The target was the RapZ C-terminal domain-containing protein from Actinomycetes.

Target sequence: MTNAPLVRIVSFGYGHDDPPTATITYDLRVLFRNPHRDPAMRYLTGLDDAVYTHVLATPGIERVATNAADTARGLLADTGGPIVIATGCVGGRHRSVGMARRIAEHLHAAGTDVDIDHRDVHRDVLPTVTHRAH

Starting nanobody, numbered sequentially along its chain: EVQLLESGGGEVQPGGSLRLSCAASGFTISGRTLSWYRQAPGKQREWVSVIRWTGSTRYAESVKGRFTISRDNAKNTLYLQMSSLRAEDTAVYYCAKDPVRPSKSAFYWGQGTLVTVKP

All structures and effects on binding were computed with a model, and none was measured experimentally.

## Round 1

The first swaps were V100A, R101S and S103P, in CDR3. Binder V100 had lain against target E105, its backbone hydrogen-bonded to target R101. The binder's own R101 had grazed target D49 and R101, while S103 lacked a steady partner. Predicted binding was essentially unchanged. A100 rested against target R101 without the hydrogen bond, suggesting that this bond was dispensable.

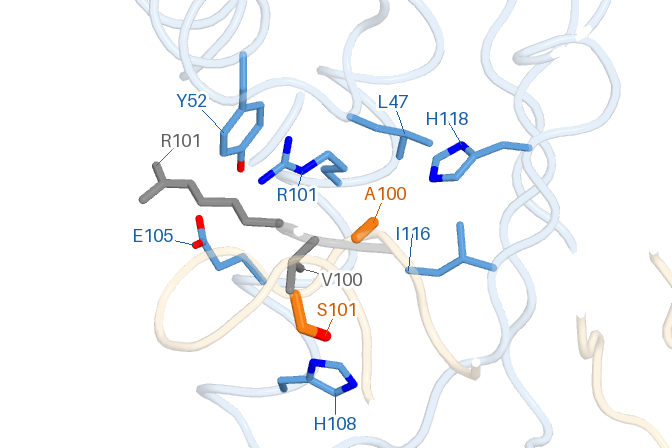
V100A and R101S near target R101, E105 and H108, with old side chains in gray, new ones in orange and target residues in blue. Each close-up shows one of several predicted models, with close polar atoms joined by dashes; the text counts only contacts that most of the models share.

## Round 2

R101T alone replaced the binder arginine that had brushed target D49 and R101. By the model, the variant was about as likely to bind. Threonine found no lasting contact, so the arginine had probably contributed little.

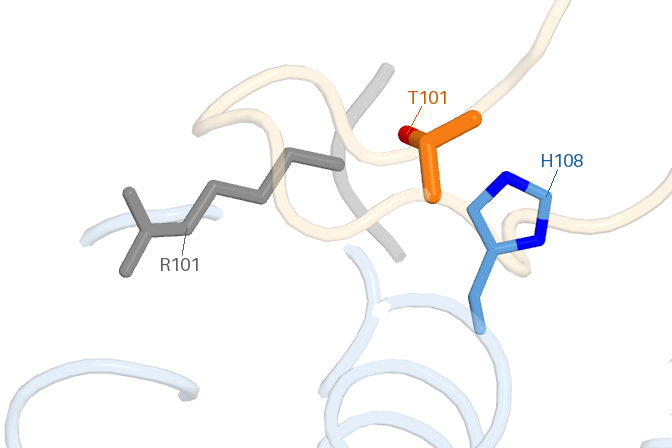
R101T beside target H108.

## Round 3

S30T, R58K and R101H altered peripheral binder residues: S30 had skimmed target A4, R58 had approached the like-charged target R123, and R101 had grazed target D49. Predicted stability hardly moved. K58 avoided the charge pairing, to no evident benefit, while T30 and H101 made only glancing contacts.

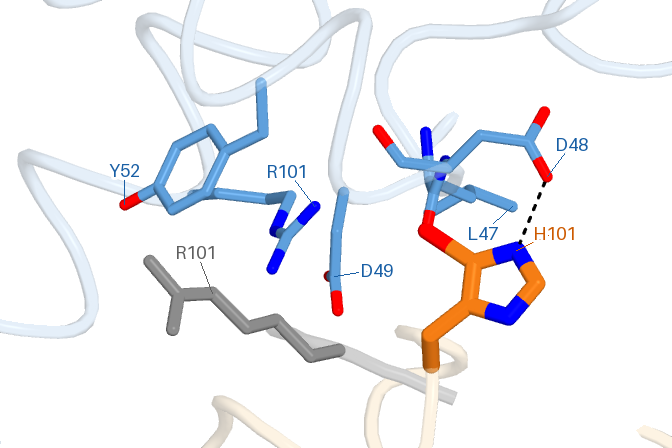
R101H near target L47, D48 and D49.

## Round 4

R32K and T33L, in CDR1, accompanied R101K. Binder R32 had formed a salt bridge with target D113, hydrogen-bonded to the N3 backbone and leaned on P5. Binder T33 had hydrogen-bonded to target D115 through backbone and side chain, and touched D117.

The swaps were predicted to destabilize the complex severely, and no reliable pose emerged. Leucine's lack of a hydroxyl and lysine's shorter reach may both have mattered.

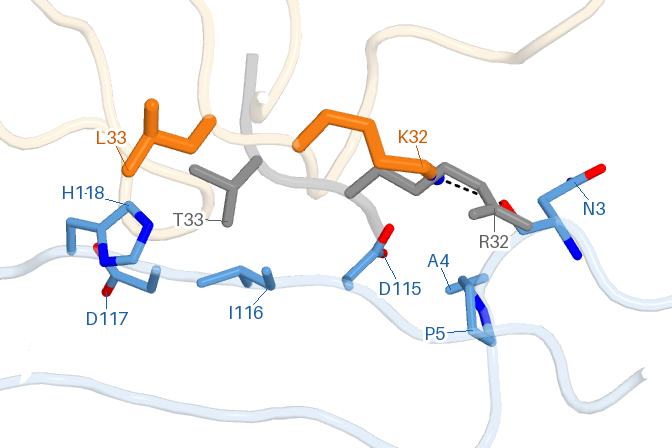
R32K and T33L near target P5, D115 and D117.

## Round 5

R32G and T33G removed the side chains facing target D113 and D115, while R52K replaced a CDR2 arginine bonded to target D117 and the R119 backbone. The model rated binding far less likely and could not place the nanobody confidently. The glycines may have both erased contacts and loosened CDR1.

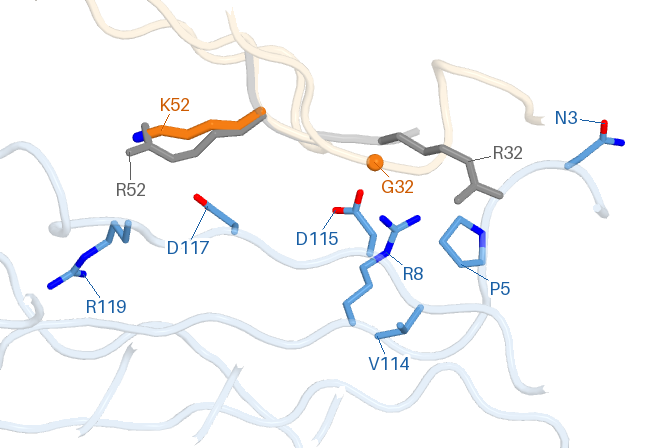
R52K and R32G, overlaid on the earlier pose, near target P5, D117 and R119.

## Round 6

T33Y enlarged the binder's partner for target D115, alongside the peripheral swaps R58D and R101S. The modelled complex was destabilized. Y33 kept only the backbone bond to target D115 and spread across I116, D117 and H118, while binder Y37 lost target H122. The extra bulk apparently could not substitute for threonine's well-placed hydroxyl, although D58 may also have contributed.

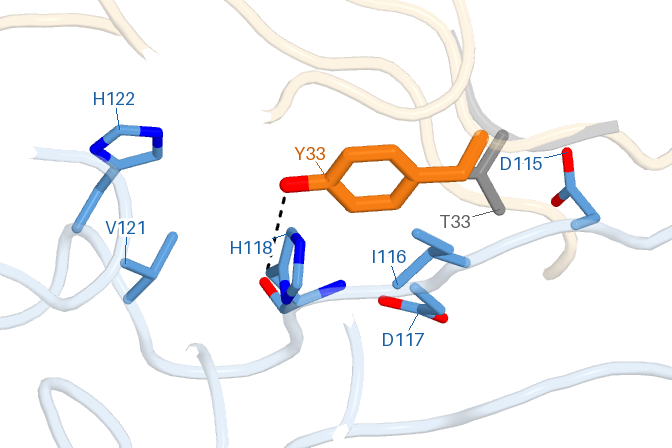
T33Y beside target D115, I116, D117 and H118.

## Round 7

T33K, V100Q and P102M came together. Binder T33 had held target D115, V100 had met target R101 and E105, and P102 had no regular partner. Binding became much less likely, by the model. Without a trustworthy pose, contacts offered no explanation, but every setback so far had involved replacing T33.

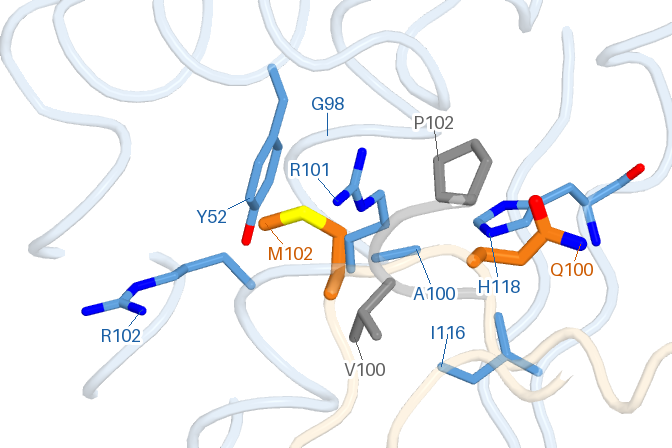
P102M and V100Q, overlaid on the earlier pose, near target R101, R102 and I116.

## Round 8

The swaps were G31K, R32P and Y108G. Binder G31 had bonded through its backbone to target R8, R32 had paired with target D113, and Y108 had brushed target H108. The set was predicted to destabilize the complex. K31 touched target A4, but the R8 bond, the salt bridge and binder T33's bonds to target D115 all vanished. Proline may have distorted CDR1 enough to dislodge its neighbour.

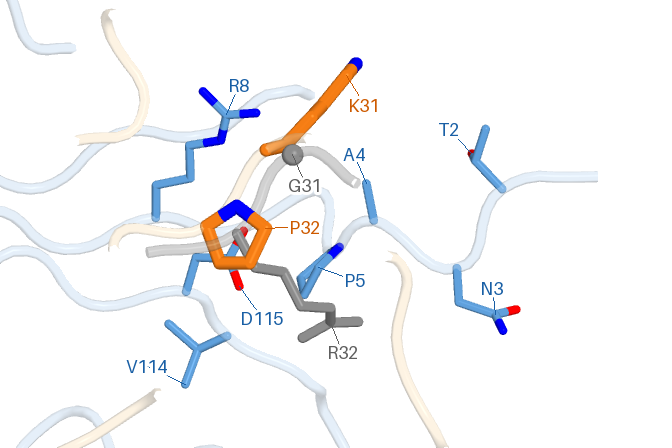
R32P and G31K near target A4, R8 and D115.

## Round 9

G26W changed a CDR1 glycine with no persistent target contact. The predicted effect was neutral. Tryptophan likewise found no partner, and gains elsewhere, including binder W53 against target V10 and D117, apparently added little.

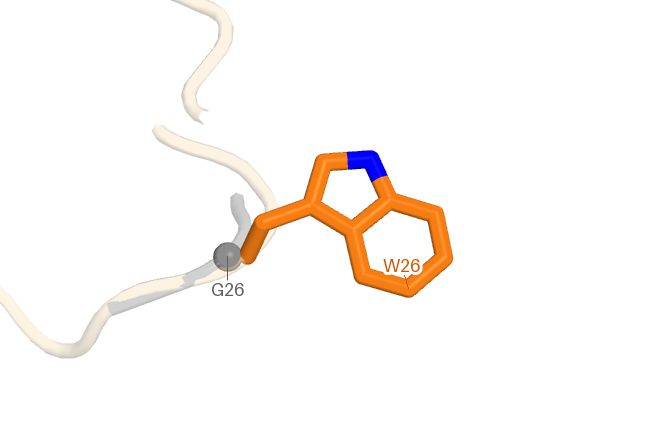
G26W, with no target residue close enough to draw.

## Round 10

R32H replaced the partner of target D113, while P99W and R101F changed residues lightly touching target L47 and D49, respectively. The model judged this variant less likely to bind. In a shifted pose, H32 retained only target P5, W99 was unengaged, and F101 met target H108. That gain may have been too small to offset the lost polar bonds.

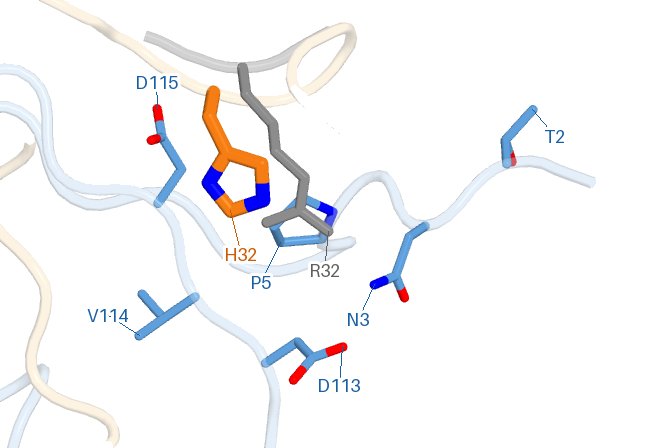
R32H near target N3, P5 and D113.

## Round 11

G31A, R32Y and R101K altered residues that had bonded to target R8, paired with D113 and grazed D49, respectively. Predicted stability stayed level, and the starting design remained the current lead.

The pose shifted, with A31 keeping the bond to target R8 and K101 forming a salt bridge to target D49. Y32 lay across target P5, D113 and D115 and hydrogen-bonded to D113. Together these contacts plausibly compensated for losing R32.

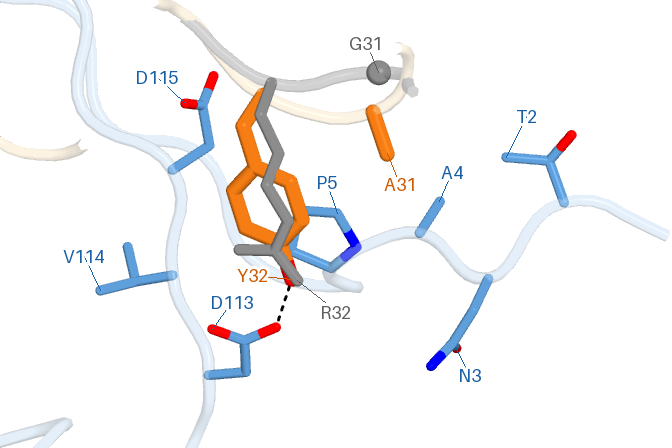
R32Y and G31A near target A4, P5, D113 and D115.

## Round 12

R52S removed the arginine bonded to target D117 and R119, while R101S and S103G changed largely unengaged CDR3 positions. The combination was predicted to stabilize the complex and became the current lead.

S52 only skimmed target D117, but binder R58 left the vicinity of target R123 to pair with D117 and rest on R119. The smaller serine probably made room for R58, preserving a salt bridge while relieving repulsion, though no swap was tested alone.

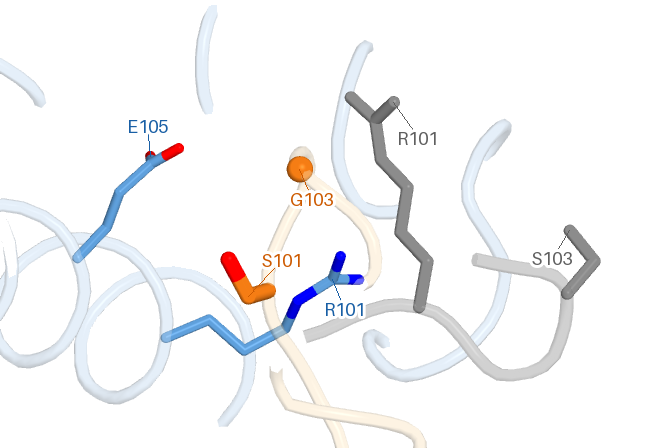
R101S and S103G near target R101 and E105.

## Round 13

W53F reduced the CDR2 ring lying against target R8 and D117. Binding was about as likely as for the current lead, by the model. Phenylalanine kept both contacts and added target V10 and D115, while binder G31 lost its bond to R8. Either aromatic ring seemed able to cover these strands.

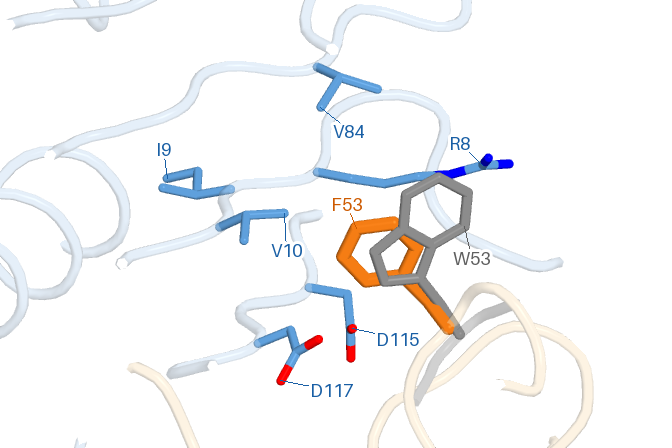
W53F against target R8, V10, D115 and D117.

## Round 14

G31E and T33H changed the residues bonded to target R8 and D115, and V100Y replaced a valine now grazing target L47. Strong destabilization was predicted, with no dependable pose. This again suggested that position 33 needed threonine, although the other two enlargements could have shared responsibility.

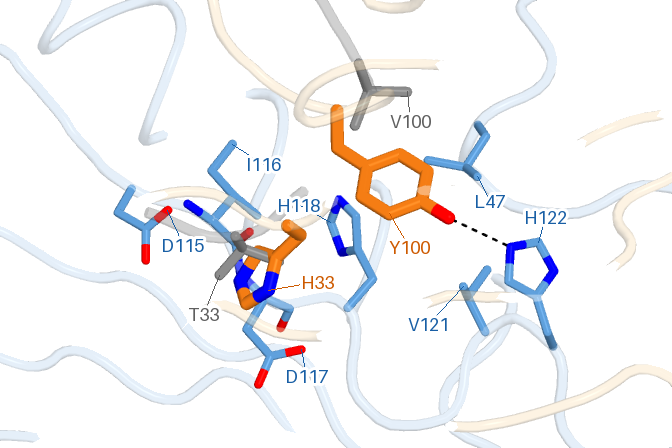
V100Y and T33H near target L47, D115 and I116.

## Round 15

W53E, P99T and P102W followed. Binder W53 had covered target R8 and D117, P99 had brushed target L47 and H118, and P102 had rested on target E105. By the model, the variant was far less likely to bind.

The pose moved, and E53 gained a salt bridge to target R8 but sat near the acidic D115. Repulsion and lost aromatic surface may have outweighed that bridge, and removing two prolines may have reshaped CDR3.

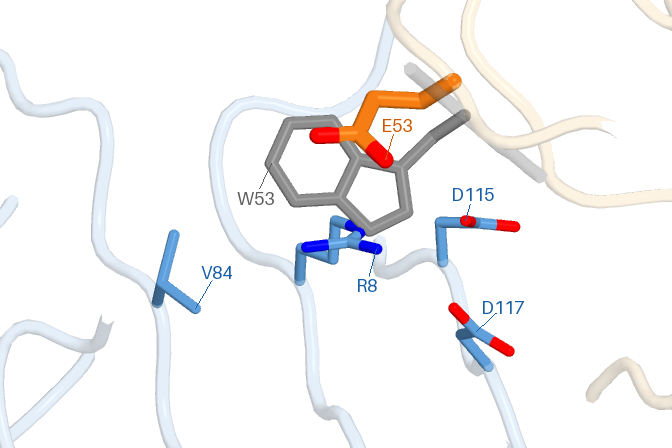
W53E near target R8, D115 and D117.

## Round 16

G103S restored serine where glycine had lightly touched target E105. This swap was predicted to stabilize the complex and was carried forward. S103 had no steady partner, so contacts did not explain the gain; reduced loop flexibility was one possibility.

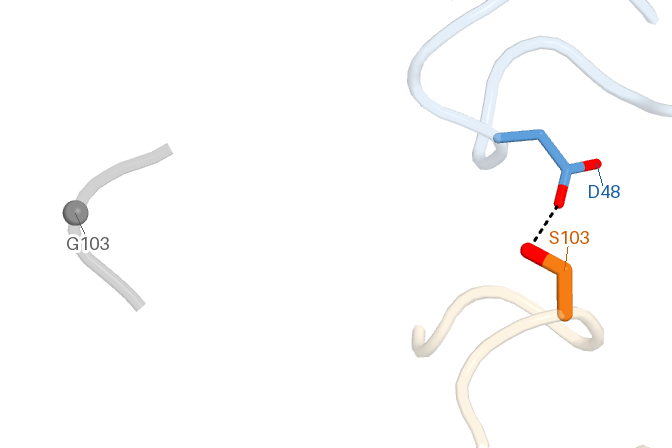
G103S near target D48.

## Round 17

R32Y replaced the arginine paired with target D113, while S52R and S101R reverted serines with faint contact at target D117 and no steady contact, respectively. The model found binding less likely than for the current lead.

In a shifted pose, Y32 hydrogen-bonded to target D113 and R52 reclaimed target D117. Binder R58 returned beside target R123, and W53 lost target I9 and V10. This fitted the idea that R52 and R58 competed for one aspartate, without excluding a cost from Y32.

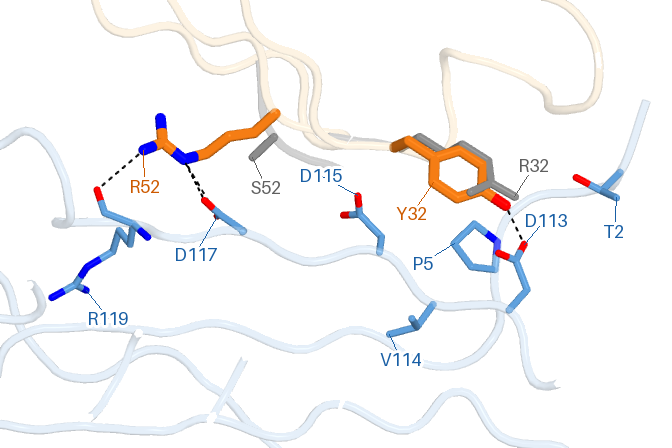
R32Y and S52R near target D113, D117 and R119.

## Round 18

P99N, S101R and A106S changed CDR3 residues that all lacked steady target contacts. The variant was more likely to bind, by the model, and became the current lead.

Binder R101 now lay against target H108 and S106 against target L47, while N99 stayed unengaged. Binder Y37 regained target H122 and V100 reached target A104, although G31 lost its bond to target R8. A better-seated CDR3 was the likely cause, with no single swap isolated.

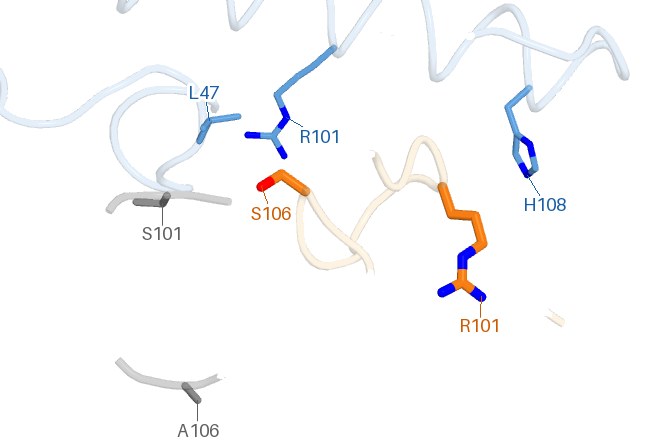
S101R and A106S near target L47, R101 and H108.

## What the predictions favored

The best design carried R52S, P99N and A106S and was predicted to be far more likely to bind than the starting nanobody.

Final sequence: EVQLLESGGGEVQPGGSLRLSCAASGFTISGRTLSWYRQAPGKQREWVSVISWTGSTRYAESVKGRFTISRDNAKNTLYLQMSSLRAEDTAVYYCAKDNVRPSKSSFYWGQGTLVTVKP

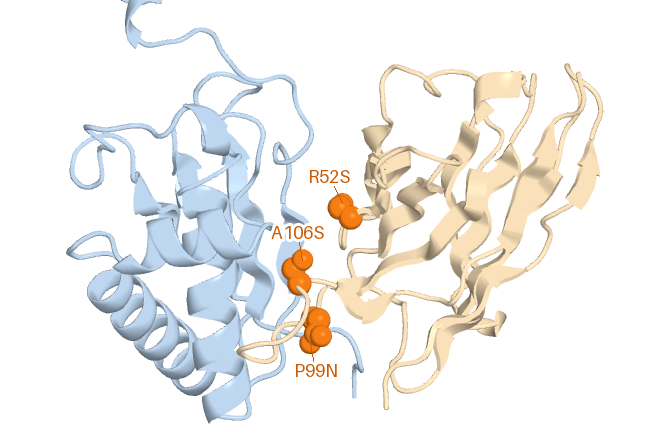
The final complex, with the target in pale blue, the binder in pale orange and side chains differing from the start as orange spheres.

The predictions favored precise polar partners for the target's aspartates: binder R32 for D113, the small hydroxyl-bearing T33 for D115, and R58 for D117, with serine at position 52 apparently leaving room. Around these, they favored an aromatic residue at binder position 53 over target R8 and V10, and the best design kept framework Y37 and W47 against target H122. In CDR3, hydrophobic V100 met target A104, H108, V114 and I116, while S106 and F107 covered target L47. Serine was preferred to glycine at binder position 103, whereas position 101 tolerated varied side chains.

The clearest change to avoid was replacing binder T33, since every such variant fared worse in the model, though always alongside other swaps. With the same caveat, the predictions disfavored an acid at binder position 53 and a residue at position 32 that left target D113 without a polar partner.